# A nanobody against 8-oxo-dGTP diphosphatase

The target, 8-oxo-dGTP diphosphatase, is an enzyme that breaks down an oxidized DNA building block. Our site is a patch of its strands, bordered by helices, loops and the N-terminus. Every structure and outcome here is computed, and none has been tested experimentally.

Target sequence: MSTPEFVLALREKIGHAPLWLSGVTGVVVRDADASDPEILLVRRADNGAWTPVTGIIDPGEHPADAMVREVAEETGIEATPVRLARVGVTRPGVYPNGDQVQFIDLTFRLAWRSGEPHPADGENTDARWCPVSELPALDDDMQARVDAALADDERTAFFTGGELVR

Starting nanobody: QVQLVESGGGLVQAGGSLRLSCAASGSTSSIDVMGWYRQAPGKQREVVATSTRNGITNYADSVKGRFTISRDNDKNTVDLQMNNLKPEDTADYYCRAKWILNEYLSLSYWGQGTQVTVSS

Modelled complex:
């Protein structure tokens, strides 16, 4: 995935000033009724970390549609949104080029429909199903997104007063 | 602030070989991924091969076993050795250098492209 045209256009006008953007995280589940369901993970090309599929929401795009698009583009998987599992805000970031950014993240649970995962668009080095009981290490923030999507409680988790609630 | 210059394209007979080269200049520290993409007339640009800084490579299924990507982190170059070329490999080939900023965004720089034509 490359930087969207709208972000490039904004950077031309504002330079490195902070941008507020909207992103999605998708936890695609296969065999949800089994004793050990599996989730779709990708391996990031920059640091080798395993993570659920993530992406940016384009202008005018509904978040669930963005999530389905990103899953298909990055892995070749067709998946159906089941619920919005978590809404939160990422920590502010300052990148080596000086760009400042922070995201509203919408985390979805999705159900697998078809396809076999592979690194489909050159953004990841691997894509595979991982049993929930055998997940590789995720960073704490990604683990929290996965936990919300796997929770039995179907209510959307959100923050109030700095605390994640439902 | 990153410029990419490709070279090595040209006309070759089917079954032949070409080596594409790409050099990055400018603010080239911390490039996470370098790779080659191609676009045939009337088609969308597609990934051909990529290499991470740590040497992890990926190839499109259509080129596996025929193409080899190599990267020199000290020179910030990426090369594509293309063997056993087929007419369907005919395309403009583009070099890409990519910074992965976070889980949502990457920053990419593209070369101007180099034409490869494979005659039957």
């Amino acid at each position: 995935m490359s930087t969207p045209e709208f972000v490039l256009a904004l950077r031309e006008k504002i330079g490195h000033a902070p941008l507020w953007l909207s992103g999605v995280t998708g936890v695609v589940v296969r065999d949800a009724d089994a004793s050990d369901p599996e989730i779709l993970l990708v391996r990031r090309a920059d640091n080798g970390a395993w993570t659920p599929v993530t992406g940016i929401i384009d202008p005018g795009e509904h978040p669930a549609d963005a999530m389905v698009r990103e899953v298909a583009e990055e892995t070749g998987i067709e998946a159906t949104p089941v619920r919005l599992a978590r809404v939160g805000v990422t920590r502010p970031g300052v990148y080596p080029n000086g760009d400042q950014v922070q995201f509203i993240d919408l985390t979805f649970r999705l159900a697998w429909r078809s396809g076999e995962p592979h690194p489909a668009d050159g953004e990841n080095t691997d894509a595979r199903w991982c049993p929930v009981s055998e997940l590789p290490a995720l960073d704490d923030d990604m683990q929290a997104r996965v936990d919300a999507a796997l929770a039995d409680d179907e209510r959307t988790a959100f923050f109030t007063g700095g605390e994640l609630v439902r | 602030q990153v410029q990419l210059v490709e070279s090595g394209g040209g006309l070759v007979q089917a079954g032949g070989s070409l080596r594409l080269s790409c050099a990055a200049s400018g603010s080239t520290s911390s490039i996470d991924v370098m790779g080659w993409y191609r676009q045939a007339p009337g088609k969308q640009r597609e990934v051909v091969a990529t290499s991470t800084r740590n040497g992890i490579t990926n190839y499109a299924d259509s080129v596996k076993g025929r193409f080899t990507i190599s990267r020199d982190n000290d020179k910030n170059t990426v090369d594509l050795q293309m063997n056993n070329l087929k007419p369907e490999d005919t395309a403009d080939y583009y070099c890409r250098a990519k910074w992965i900023l976070n889980e949502y965004l990457s920053l990419s720089y593209w070369g101007q492209g180099t034409q490869v034509t494979v005659s039957s």

Numbering runs sequentially along each chain, without an antibody scheme. Changes are always in the binder, and each design is built on and compared with the best design so far.

## CDR3 and the target's strands

Binder Tyr104 lies against target Gly23, Thr54, Gly55, Thr90 and Phe103, and hydrogen-bonds to Asp105 and Arg145. How would you rate Tyr104→Gly?

Prediction: very harmful to binding, most likely. No reliable pose emerges, presumably because glycine offers neither a ring for packing nor a hydroxyl for bonding.

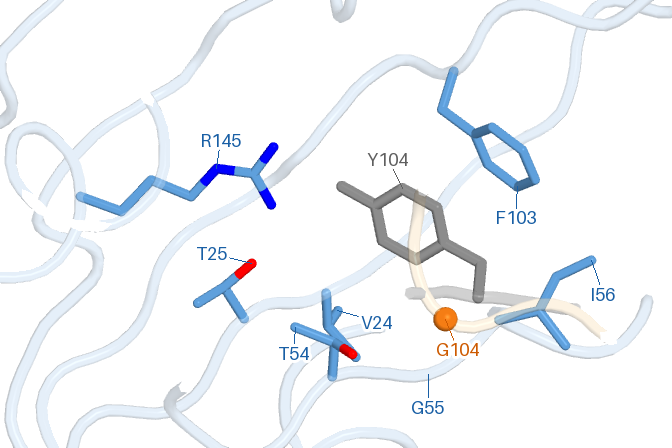
Tyr104→Gly laid onto the earlier pose near target Thr54, Phe103 and Arg145, with the old side chain gray, the new orange and target residues blue. Dashes in these pictures mark polar contacts in a single prediction; the text goes by what most predictions agree on, which may be fewer bonds.

Binder Asn58, in CDR2, rests on target Thr125, while Tyr104 covers the strands. Would Asn58→Ser + Tyr104→Arg be worth keeping?

Prediction: no, binding should decline sharply. The complex has no dependable pose. A positive charge near target Arg145 may be unwelcome, though the two changes are not separated.

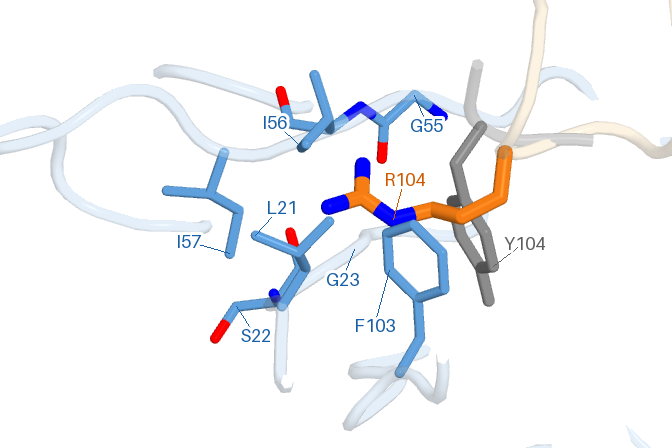
Tyr104→Arg laid onto the earlier pose, near target Gly23, Gly55 and Phe103.

## Around the target's Tyr95 loop

Binder Trp99 has no lasting contact with the target. True or false: Trp99→Gln strengthens binding?

Prediction: false; binding is essentially unchanged, and we keep the starting design. Glutamine only grazes target Pro96, suggesting this position contributes little. Binder Arg96 also loses its salt bridge to target Glu123, without evident cost.

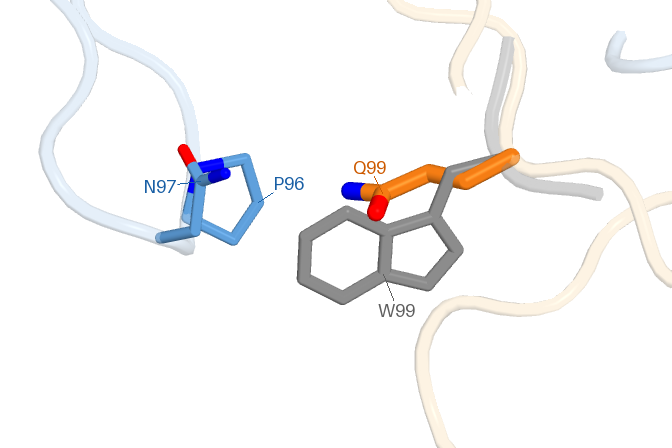
Trp99→Gln beside target Pro96 and Asn97.

Binder Asn102 sits against target Tyr95 and hydrogen-bonds to it. How would you characterize Asn102→Asp?

Prediction: improved binding, so this becomes the best design so far. Aspartate keeps both interactions, and its charge may make it a better hydrogen-bond acceptor. Elsewhere, binder Tyr37 gains a bond to the backbone of target Asp121, and binder Leu105 reaches target Tyr95.

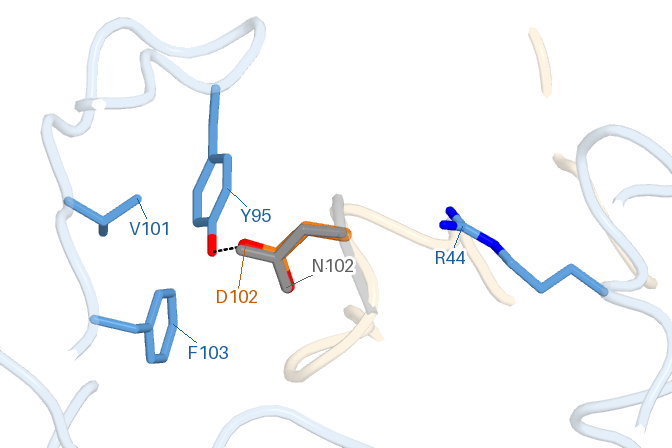
Asn102→Asp near target Arg44, Tyr95 and Phe103.

Binder Asn58 now touches target Thr125 and bonds to its backbone, while binder Leu105 contacts target Ile56, Tyr95 and Phe103. Should Asn58→Thr + Leu105→Met bind worse?

Prediction: no, it should bind better, and both changes carry forward. Threonine still touches Thr125, without the bond. Methionine leaves Phe103 but adds target Thr3, Pro4, Val7 and Leu21. Its flexible chain may suit this largely hydrophobic corner, though neither change is tested alone.

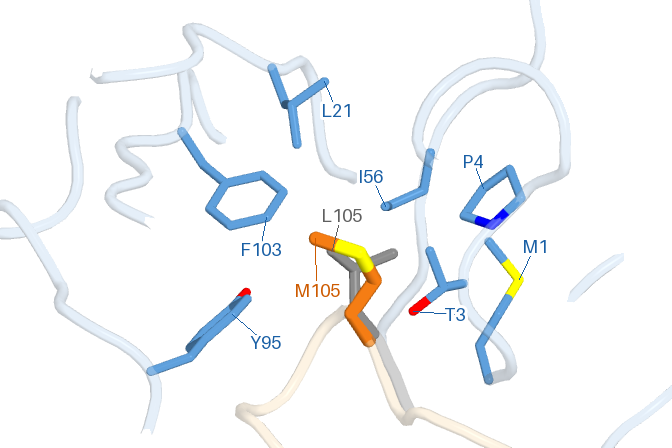
Leu105→Met among target Thr3, Pro4, Leu21, Ile56 and Tyr95.

## The rim and center of the site

Binder Asp32, in CDR1, leans on target Asp46, and binder Ser108 just brushes target Ser2. Could we order Asp32→Arg + Ser108→Ile without fear of losing binding?

Prediction: no, binding likely drops steeply. The pose becomes uncertain. Arginine beside an aspartate looks attractive, and the contacts do not explain the loss.

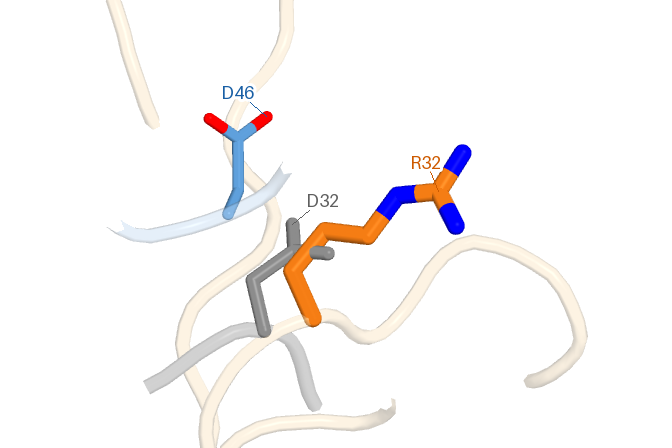
Asp32→Arg beside target Asp46.

Binder Tyr104 still bonds to target Asp105 and Arg145, and binder Ser108 skims target Ser2. What rating does Tyr104→Arg + Ser108→Thr deserve?

Prediction: very harmful, most likely. There is no trustworthy pose. Both designs with arginine here fare alike despite different accompanying changes, which casts suspicion on losing the tyrosine.

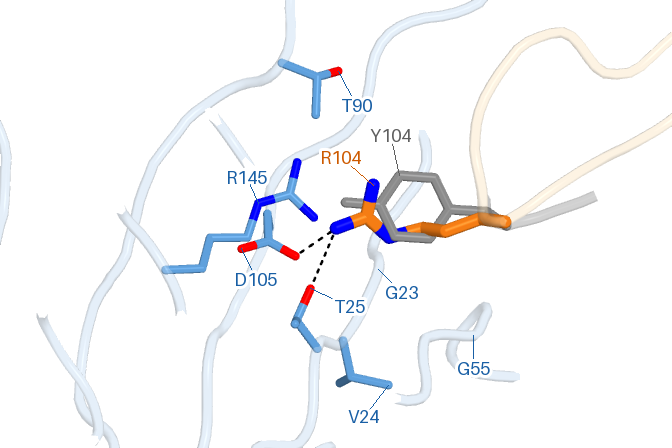
Tyr104→Arg near target Thr90, Asp105 and Arg145.

Binder Leu101 touches target Tyr95, and binder Tyr104 lies across the strands. If we adopted Leu101→Met + Tyr104→His, would we want to keep it?

Prediction: no, binding should fall heavily. The model finds no convincing pose. Histidine is aromatic but may be too short to reach tyrosine's partners; methionine's share is unknown.

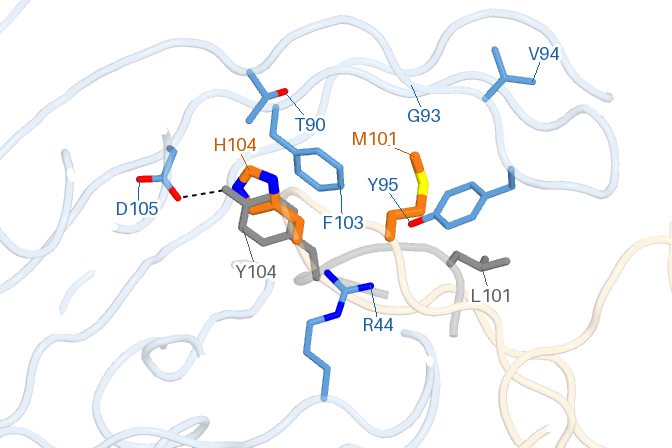
Leu101→Met + Tyr104→His near target Tyr95, Phe103 and Asp105.

Binder Lys98 forms a salt bridge with target Glu123 and bonds to the backbone of Gly122 and Glu123; binder Leu101 touches only target Tyr95. True or false: Lys98→Ile + Leu101→Phe strengthens binding?

Prediction: true, binding improves greatly, giving a new best design so far. Isoleucine trades the polar bonds for packing against Glu123, and phenylalanine spreads over target Tyr95, Pro96 and Asn97. Binder Arg96 retains its bridge to Glu123 and gains a bond to the backbone of target Asp121. Broader packing plausibly outweighs the lost charge, but the credit belongs to the pair.

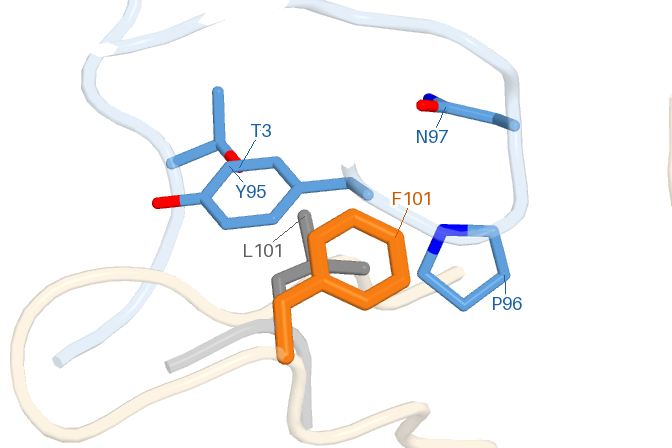
Leu101→Phe against target Tyr95, Pro96 and Asn97.

Binder Tyr104 keeps its earlier partners and now also touches target Ile56. What outcome do you expect from Tyr104→Asn?

Prediction: severely impaired binding. Asparagine touches only target Thr54, and binder Asp102 loses target Tyr95. A small polar group apparently cannot replace the ring.

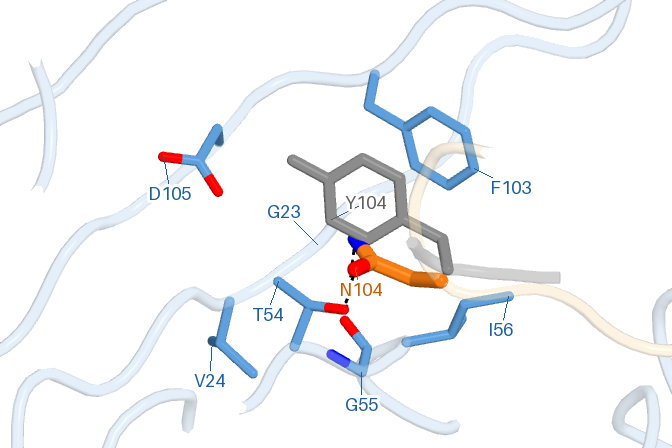
Tyr104→Asn near target Thr54, Phe103 and Asp105.

Binder Thr50, in CDR2, grazes target Gly122, while Tyr104 occupies its usual place on the strands. Should Thr50→Glu + Tyr104→Asn bind worse?

Prediction: yes, far worse, with no credible pose. Asparagine alone already brings a large predicted loss, so we learn only that glutamate does not rescue it.

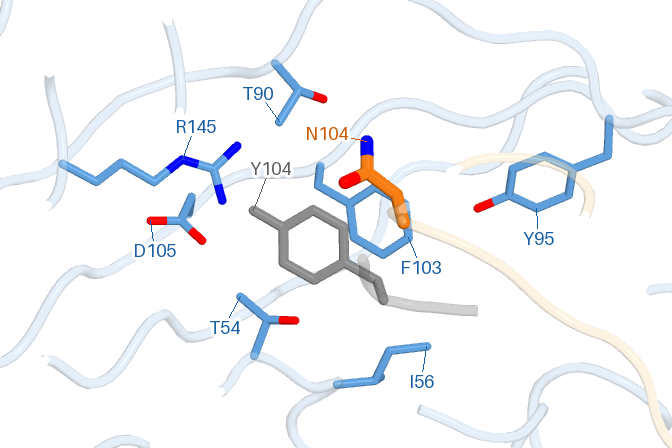
Tyr104→Asn laid onto the earlier pose, near target Thr54, Asp105 and Arg145.

## The acidic loop and the neighboring strands

Binder Ile56 rests on target Thr125; binder Arg96 bonds to the backbone of target Asp121 and pairs with Glu123. Is Ile56→Val + Arg96→Gly safe to order?

Prediction: no, binding likely drops. Valine still touches Thr125, but glycine makes no stable contact, and binder Tyr37 loses its bond to Asp121. The weakened hold on this acidic loop is the likelier cause.

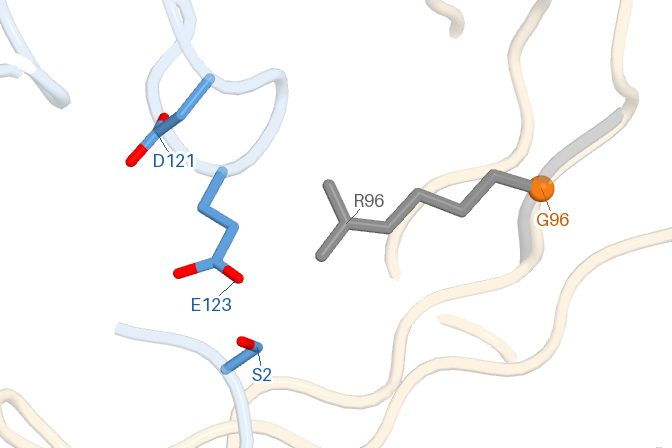
Arg96→Gly near target Asp121 and Glu123.

Binder Tyr104 combines packing on the strands with bonds to target Asp105 and Arg145. How would you rate Tyr104→Ile?

Prediction: very harmful, most likely. Isoleucine touches target Gly23, Gly55, Phe103 and Asp105, and gains a backbone bond to Met1, but tyrosine's hydrogen bonds disappear. Hydrophobic bulk alone seems insufficient.

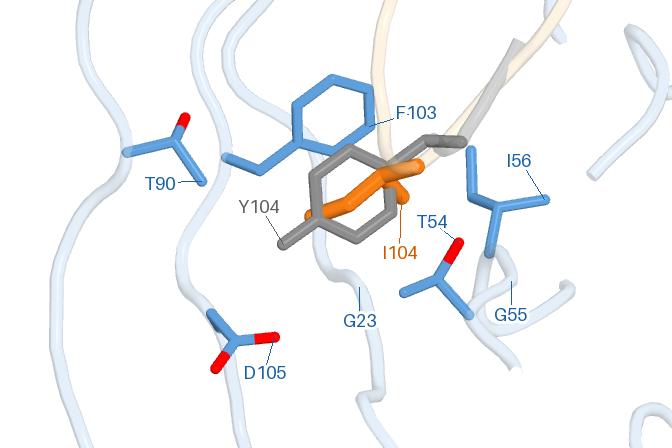
Tyr104→Ile among target Gly23, Gly55, Phe103 and Asp105.

Starting from the same tyrosine and its partners, would Tyr104→Leu be worth keeping?

Prediction: no, binding should decline sharply. Leucine contacts target Gly23, Thr54, Phe103 and Asp105, with a backbone bond to Thr54, but cannot replace the hydroxyl. As with asparagine and isoleucine, binder Asp102 loses its bond to target Tyr95, suggesting that the disturbance spreads along CDR3.

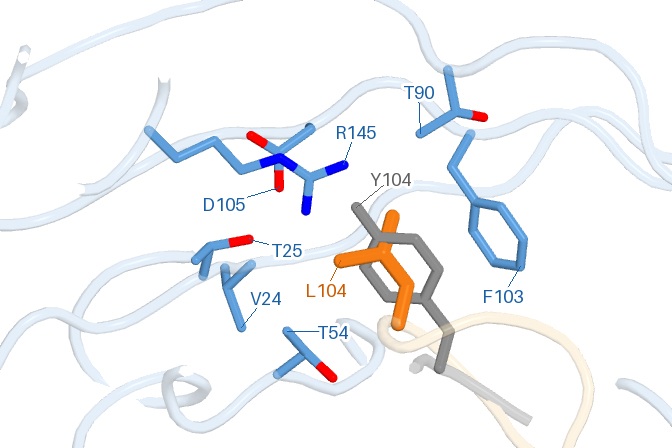
Tyr104→Leu near target Thr54, Phe103 and Asp105.

## The target's N-terminus and surrounding loops

Binder Ile100 touches target Ala45, Asp46 and Glu123. Binder Ser106 hydrogen-bonds to target Met1, Thr3 and Glu123. True or false: Ile100→Trp + Ser106→Val strengthens binding?

Prediction: false; binding gets weaker. Tryptophan leaves Ala45, reaches target Met1 and Arg44, and bonds to the backbone of Glu123. Valine keeps the main-chain bonds but loses those of serine's hydroxyl. The added packing may not repay that loss, though either change could be responsible.

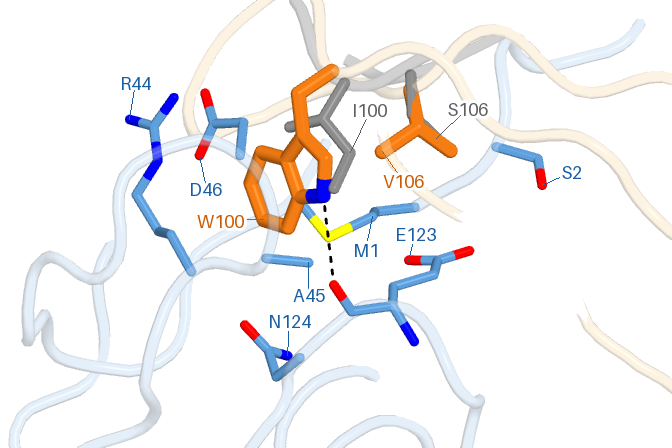
Ile100→Trp + Ser106→Val near target Met1, Arg44, Asp46 and Glu123.

Binder Ile56 contacts target Thr125, and binder Phe101 covers target Tyr95, Pro96 and Asn97. How would you characterize Ile56→Tyr + Phe101→Met?

Prediction: impaired binding. Tyrosine still meets Thr125, whereas methionine keeps only Tyr95. This supports a role for the ring at position 101 without isolating it.

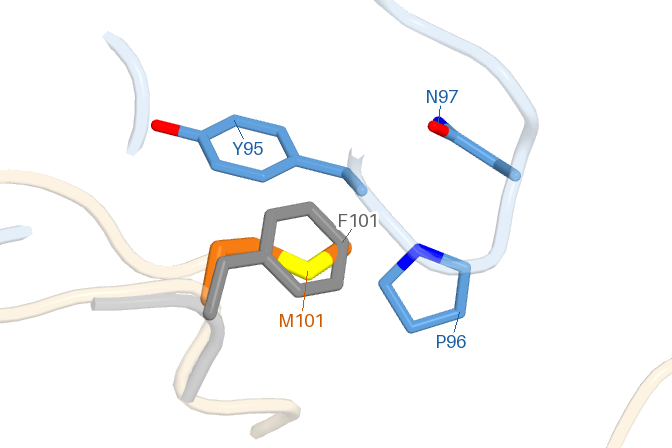
Phe101→Met beside target Tyr95, Pro96 and Asn97.

Binder Arg96 holds target Asp121 and Glu123, and binder Ser106 links Glu123 with the target's N-terminus. Should Arg96→Ser + Ser106→Tyr bind worse?

Prediction: yes, far worse. Serine at 96 has no persistent contact. Tyrosine lies against target Met1, Ser2 and Glu123 and keeps the backbone bonds to Thr3, but loses the bonds to Met1 and Glu123. Removing both polar links to Glu123 may explain the size of the drop.

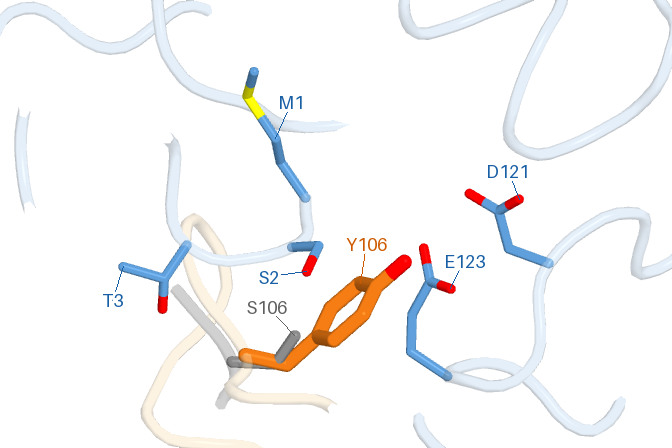
Ser106→Tyr near target Met1, Ser2, Thr3 and Glu123.

## What this target wants

The best design overall carries Asn58→Thr + Lys98→Ile + Leu101→Phe + Asn102→Asp + Leu105→Met. It is predicted to bind far better than the starting nanobody, with a confidently modelled interface.

Final sequence: QVQLVESGGGLVQAGGSLRLSCAASGSTSSIDVMGWYRQAPGKQREVVATSTRNGITTYADSVKGRFTISRDNDKNTVDLQMNNLKPEDTADYYCRAIWIFDEYMSLSYWGQGTQVTVSS

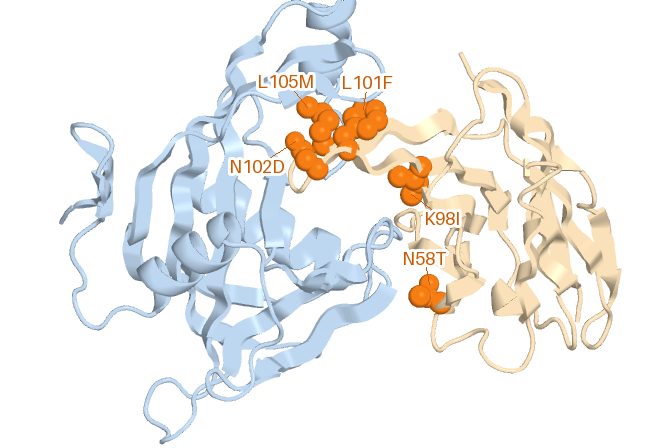
The final complex, with the target pale blue, the binder pale orange and side chains that differ from the start as orange spheres.

Above all, the predictions favor tyrosine at binder position 104, with its ring on the strands and its hydroxyl toward target Asp105 and Arg145. Its neighbor Glu103, never varied, also pairs with Arg145. Around target Tyr95, they favor an aromatic ring at binder 101, aspartate at 102 and flexible, hydrophobic methionine at 105. Against target Glu123, they favor positively charged Arg96, nonpolar Ile98 and Ile100, and small, hydrogen-bonding Ser106, which also holds the target's N-terminus. Apart from positions 102 and 104, these preferences rest on paired changes.

The predictions argue against replacing Tyr104, shortening Arg96, enlarging Ser106 or trading the ring of Phe101 for a flexible chain.